Client: The site mixes exposed hydrophobic side chains with charges of both signs. How does a nanobody cover the greasy parts without stranding a charge? The target is a winged helix-turn-helix domain-containing protein from Methanobrevibacter sp.

Target sequence: MQNNSQCSWVLNYLKKNQKGLTSMRAFCFKRITRLSSIIYNLRQKGYLIHTFKEPNTLIRGTHARYVLLKDEPELFI

Starting nanobody: QVQLVESGGGLVQAGGSLRLSCAASGSSISDYELGWYRQAPGKQREVVATSYDEDETTYADSVKGRFTISRDNDKNTVDLQMNNLKPEDTADYYCRAIEFISYRRYRSYWGQGTQVTVSS

The predicted pose of the binder on its target:
């Protein structure tokens, strides 16, 4: 299923990359267009994911960078 | 360091409403990700709702549409409005604050809990 494949890829990427993942990088690497929805699903599964809101360098507003705080979800806390 | 104190628990009939409040002291809640958790007797503690900032929230499927988490920066509180309560919502409810320190380093602070009992 496409959402499960993208969700698994995002989770694995976050585990391997301490500085996390932005929507631009997710699109460039895997054509993921709804990263925030995937992050929502991972959070529902118990993963601790922090959102950095960072200013854009050239244009409007801010973007989100998502960082996994630990590899294991908070099952059974 | 932040200290958290929950209040607002009690006994309520099914279908009723209850508002839990978590008062923070020692630090501003704006510095933290804030959540409500619950633990029913004999079960594991589970997340109910998380507020990552003023605009970003996540809810457990079992409470989505019925519970609302909200922050009040002026009162330094985070509240959980619980509507259409069911006996399955009976649990001790805990407030949690998460402090991001650096990549892969965070600190959690927990309140002592408030009991909610929903009678059928």
């Amino acid at each position: 299923m496409q959402n499960n494949s993208q969700c698994s890829w995002v989770l694995n990427y976050l585990k391997k990359n301490q500085k996390g993942l932005t929507s631009m990088r997710a699109f460039c690497f895997k054509r993921i267009t709804r990263l925030s929805s995937i992050i929502y699903n991972l959070r529902q599964k118990g993963y601790l994911i922090h959102t950095f809101k960072e200013p854009n360098t050239l244009i409007r507003g801010t973007h989100a960078r998502y960082v996994l705080l630990k590899d294991e979800p908070e099952l059974f806390i | 360091q932040v200290q958290l104190v929950e209040s607002g628990g009690g006994l309520v009939q099914a279908g009723g409403s209850l508002r839990l409040s978590c008062a923070a002291s020692g630090s501003s809640i704006s510095d933290y990700e804030l959540g409500w958790y619950r633990q029913a007797p004999g079960k594991q503690r589970e997340v109910v709702a998380t507020s990552y900032d003023e605009d970003e929230t996540t809810y457990a499927d079992s409470v989505k549409g019925r519970f609302t988490i909200s922050r009040d920066n002026d009162k330094n509180t985070v509240d959980l409005q619980m509507n259409n309560l069911k006996p399955e919502d009976t649990a001790d409810y805990y407030c949690r604050a998460i402090e991001f320190i650096s990549y892969r380093r965070y600190r959690s602070y927990w309140g002592q809990g408030t009991q909610v009992t929903v009678s059928s």

Consultant: We can judge that one variant at a time. All structures and effects here come from computation, with nothing measured experimentally. Numbering runs sequentially along each chain, not by an antibody scheme, and mutations are always in the binder.

Client: Take Y52->R, Y59->D and R104->A. Y52 hydrogen-bonds to target R43, and Y59's backbone to target Y40 and Q44. R104 bonds to the target backbone at L14, K15 and L68 and pairs with D71.

Consultant: Computed binding goes down sharply, and no reliable complex emerges. Plausibly alanine forfeits R104's polar network while the new arginine repels target R43, but the effects are inseparable.

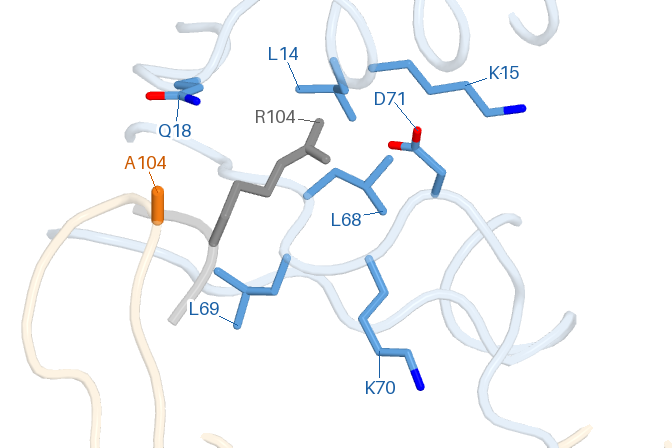
R104->A by target K15, L68 and D71, with the old side chain gray, the new one orange and target residues blue. Each close-up shows one of several predicted models, with close polar atoms joined by dashes; the description keeps to bonds found in a majority of the models.

Client: What about Y52->Q, E56->Y and R96->M? Y52 rests against target R43, E56 forms a salt bridge with that arginine, and R96 forms one with target E74.

Consultant: This scores far below the start, again without a trustworthy pose. Removing those charge pairs and the ring together may be too much.

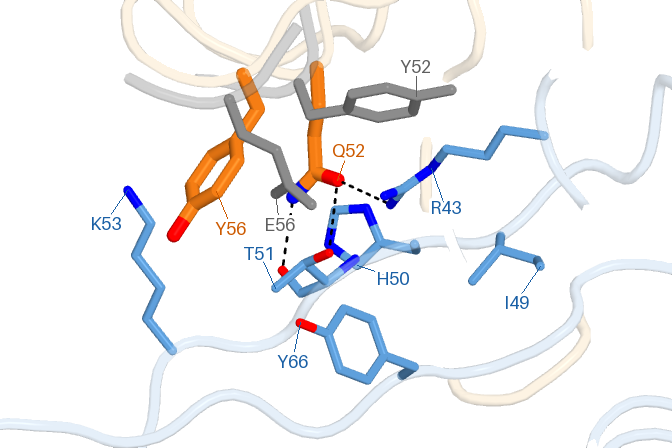
Y52->Q and E56->Y near target R43, I49 and T51.

Client: And D55->F, Y59->R and R96->Y? D55 has no steady partner, Y59 bonds through its backbone, and R96 pairs with target E74.

Consultant: The set is predicted to be strongly deleterious. The binder's placement is uncertain, so blaming the lost salt bridge is only a guess.

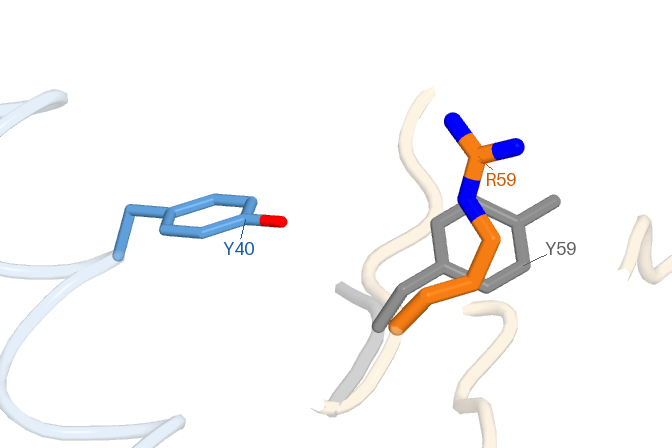
Y59->R near target Y40, with the variant laid onto the earlier pose.

Client: Consider E54->D, F100->I and S108->E. F100 lies against target H50, F52 and L69, while the other two make no lasting contact.

Consultant: Computed binding goes up, making this the current lead. D54 forms a salt bridge with target R43 and a hydrogen bond to T51, and I100 covers the same patch as before. Framework Y37 and V47 gain bonds to target E74 and L75, although some CDR2 hydrogen bonds disappear and E108 sits near the like-charged E74. D54 may drive the gain, but it isn't isolated.

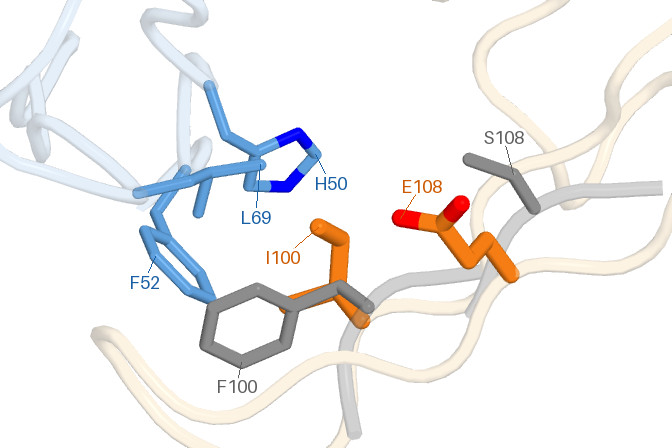
F100->I and S108->E, with target H50, F52 and L69.

Client: What does D53->S do alone? In the current lead, D53 only grazes target H50 and T51.

Consultant: It scores above that design and is carried forward. Serine merely brushes H50, so contacts don't explain it. Shedding an unpaired charge from an acidic loop may help.

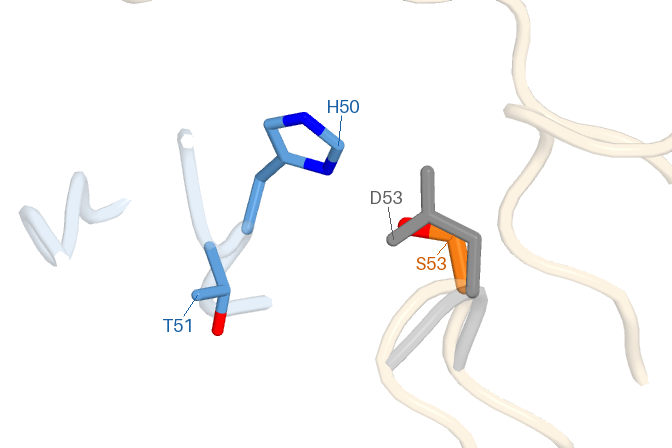
D53->S beside target H50 and T51.

Client: How about E33->I, D55->G and S102->G? E33 touches and hydrogen-bonds to target H50, and the others have no regular partner.

Consultant: The combination is predicted to be beneficial and becomes the current lead. I33 lies against H50, binder Y103 settles onto target F52 and V67, and E108's unfavorable approach disappears. Dropping more unpaired acids could contribute, though credit can't be divided.

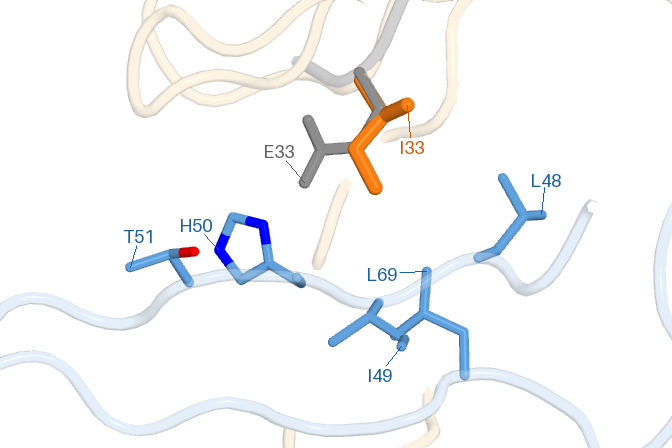
E33->I near target L48, H50 and L69.

Client: And Y52->P? The tyrosine now lies across target R43 and I49 and bonds to the backbone of Y47.

Consultant: Computed binding goes down steeply. Proline makes no steady contact, and binder E56 loses its salt bridge to R43. Proline probably both vacates the ring's surface and distorts the strand leading into the loop.

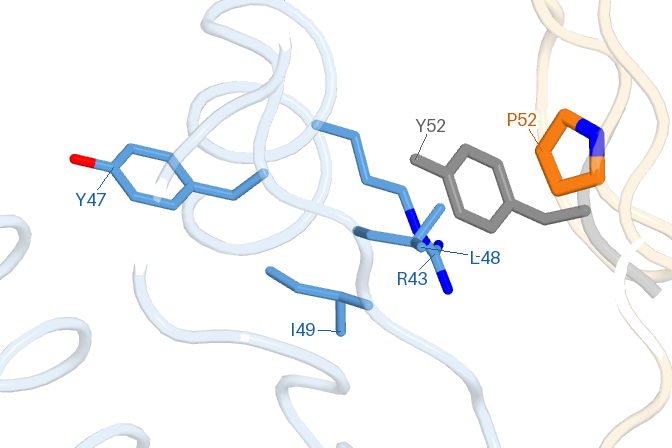
Y52->P by target R43, Y47 and I49.

Client: Take T57->M, R96->N and R104->Y. T57 skims target Y40, and R96 pairs with target E74 while near K70. R104 bonds to the target's K15 and L68 backbone and to D71.

Consultant: That scores below the current lead. M57 still skims Y40, and N96 has no partner. Y104 meets target Q18, L68 and L69 and hydrogen-bonds to D71, but that apparently doesn't replace the lost salt bridges and backbone bonds.

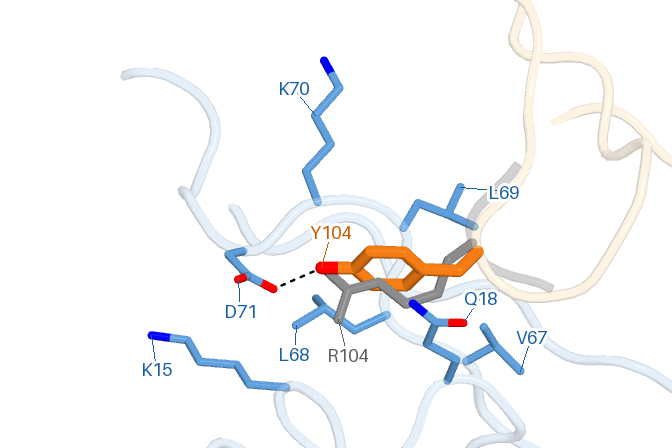
R104->Y among target Q18, L68, L69 and D71.

Client: What of D31->N, S53->I and Y106->S? D31 and S53 lightly touch target H50, and Y106 rests on target L69.

Consultant: They are predicted to be neutral, so the lead stays. I53 takes over contact with H50 from I33, and S106 only grazes L69. Either these contacts matter little or the changes offset each other.

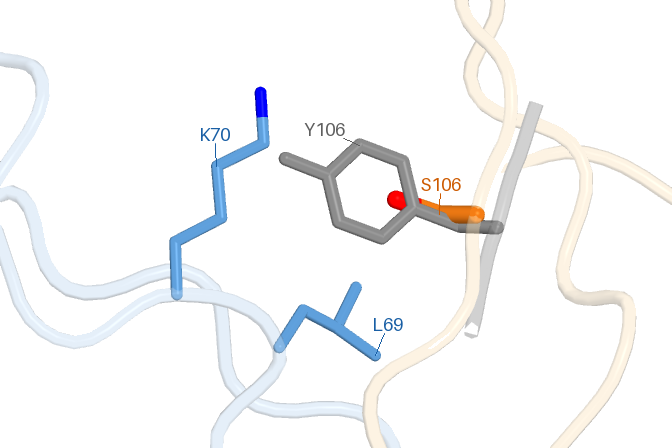
Y106->S near target L69 and K70.

Client: And R96->Y, I98->T and Y103->S? R96 pairs with target E74, I98 touches target L48, and Y103 spans target K19, F52, R65 and V67.

Consultant: Here computed binding goes down. Y96 finds no partner, T98 hardly reaches the target, and S103 only hydrogen-bonds to R65. Losing the broad ring contact or the E74 pairing likely outweighs a new salt bridge from binder E108 to target K70.

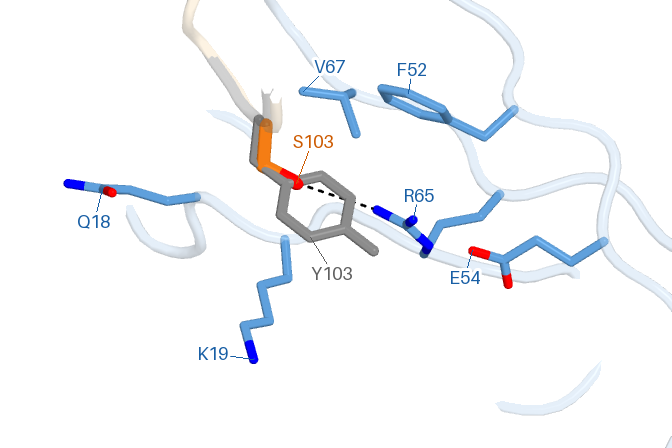
Y103->S by target K19, F52, R65 and V67.

Client: Suppose we shorten side chains with E56->D, I98->T and I100->V. E56 meets target Y40 and R43, I98 meets L48, and I100 meets H50, F52 and L69.

Consultant: The variant scores level with the current lead. D56 keeps the salt bridge and V100 keeps the same patch, while T98's contact fades. A smaller hydrophobic residue seems sufficient at 100.

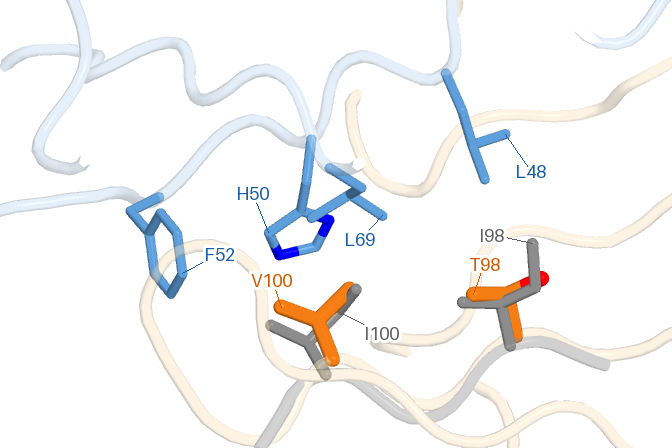
I100->V and I98->T near target L48, H50, F52 and L69.

Client: What about D31->T, Y52->R and Y59->W? D31 grazes target H50, Y52 covers target R43 and I49, and Y59's backbone bonds to target Q44.

Consultant: This is predicted to be deleterious. T31 and W59 make no steady contact. R52 puts positive charge against target R43, and binder D54 loses its bonds to R43 and T51, so repulsion is a likely contributor.

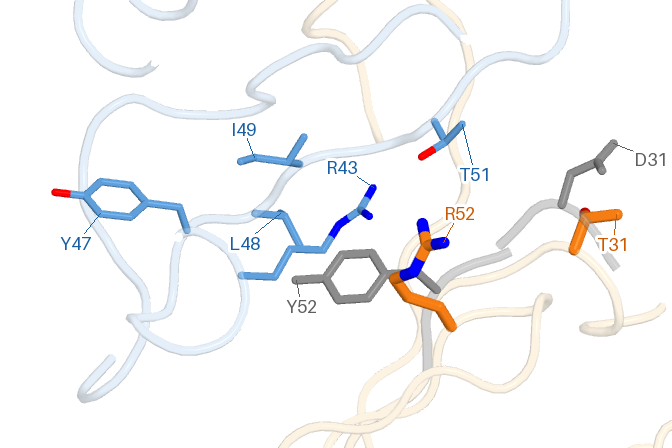
Y52->R and D31->T, with target R43, Y47, I49 and T51.

Client: Consider D54->Y, R96->N and Y106->Q. D54 holds target R43 and T51, R96 pairs with target E74, and Y106 lies on target L69.

Consultant: It scores below the current lead. Y54 leans on target T51 and K53, Q106 bonds to the L69 backbone, and N96 has no partner. The lost salt bridges probably cost more than these contacts return.

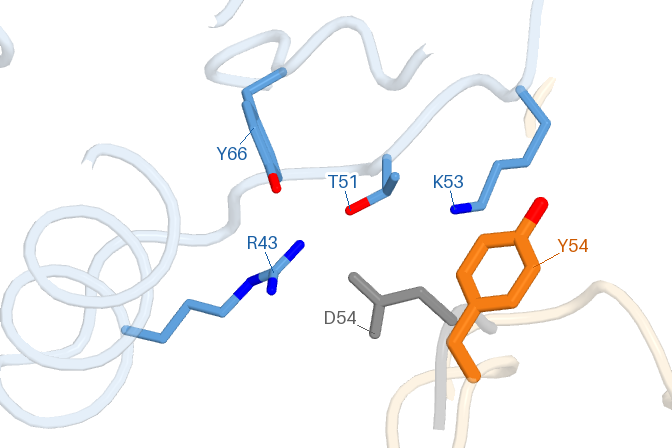
D54->Y near target R43, T51 and K53.

Client: And T57->D, where the threonine just skims target Y40?

Consultant: Computed binding holds steady. Aspartate skims Y40 too, suggesting this side chain is peripheral.

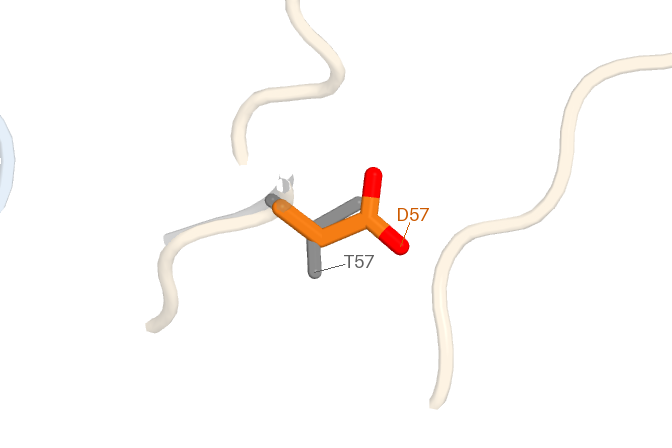
T57->D, with no target residue close enough to draw.

Client: What about S53->P? The serine makes light contact with target H50 and T51.

Consultant: It is predicted to be neutral. Proline sits against H50 without benefit. Serine, isoleucine and proline all seem acceptable, consistent with removal of the aspartate being what mattered.

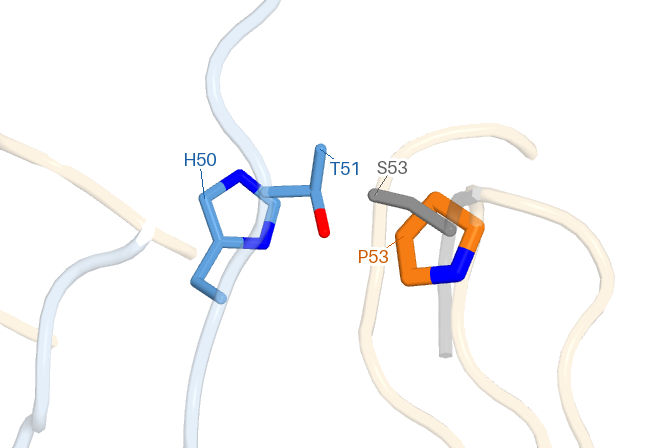
S53->P beside target H50 and T51.

Client: How does I98->T fare alone, given the isoleucine's contact with target L48?

Consultant: It scores about even with the current lead. Threonine loses L48 and only grazes target L69, so that contact appears dispensable.

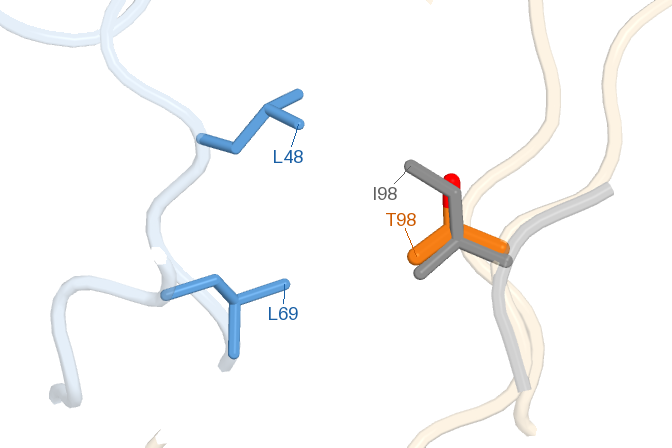
I98->T near target L48 and L69.

Client: And G102->L? The glycine scarcely reaches target F52.

Consultant: Computed binding is essentially unchanged. Leucine finds no partner, and binder Y103 loses contact with target F52 and V67. Those particular contacts may therefore contribute little.

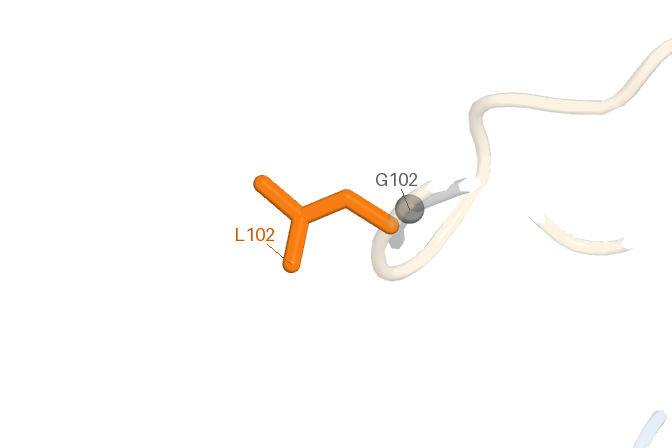
G102->L, with no target residue near enough to show.

Client: Take Y52->F, E56->G and I101->L. Y52 covers target R43 and I49 and bonds to the Y47 backbone, E56 meets target Y40 and R43, and I101 has no steady contact.

Consultant: The set is predicted to be neutral. F52 in the binder keeps the ring contacts without the hydrogen bond, G56 gives up the salt bridge, and L101 stays unengaged. The ring seems to matter more than the hydroxyl, and binder D54 may be acid enough for R43.

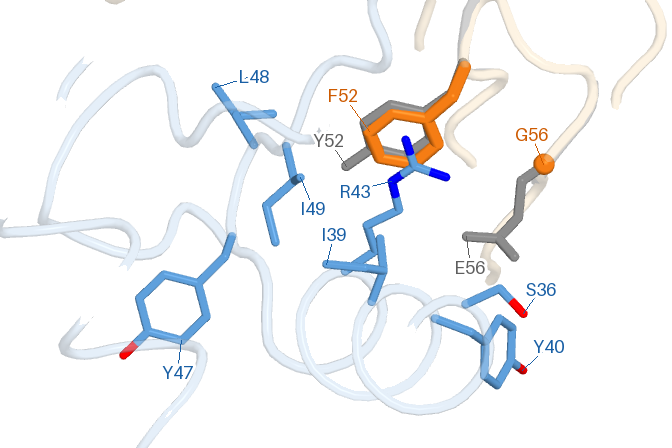
Y52->F and E56->G by target Y40, R43, Y47 and I49.

Client: Which design is best overall?

Consultant: The one carrying E33->I, D53->S, E54->D, D55->G, F100->I, S102->G and S108->E. It scores far above the start, with a confidently predicted interface.

Final sequence: QVQLVESGGGLVQAGGSLRLSCAASGSSISDYILGWYRQAPGKQREVVATSYSDGETTYADSVKGRFTISRDNDKNTVDLQMNNLKPEDTADYYCRAIEIIGYRRYREYWGQGTQVTVSS

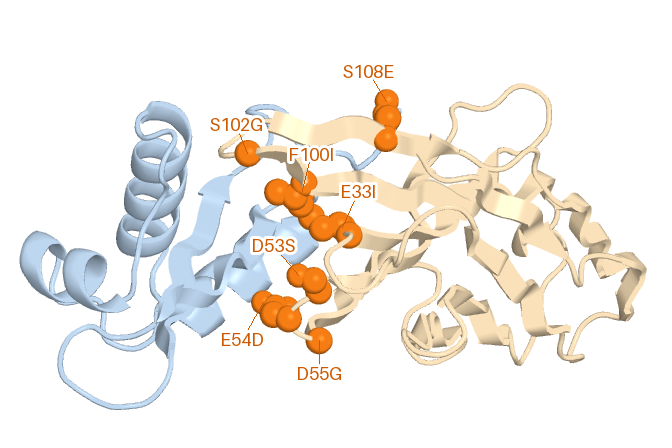
The final complex, with the target pale blue, the binder pale orange and the changed side chains as orange spheres.

Client: So what does this target want from a binder?

Consultant: The predictions favor an aromatic ring at 52 against target R43 and I49, with aspartate at 54 pairing with R43. They favor arginines at 96 and 104 for target E74 and D71, and keeping tyrosines at 59 and 103, although these positions changed only alongside others. Isoleucine or valine at 100 suits the target's H50, F52 and L69 patch, while the framework holds the target's tail from E74 to I77 in the model. Positions 56, 57, 98, 101, 102 and 106 look tolerant. Avoid proline or positive charge at 52, aspartate at 53, and trading the salt bridges at 54, 96 or 104 for neutral bulk.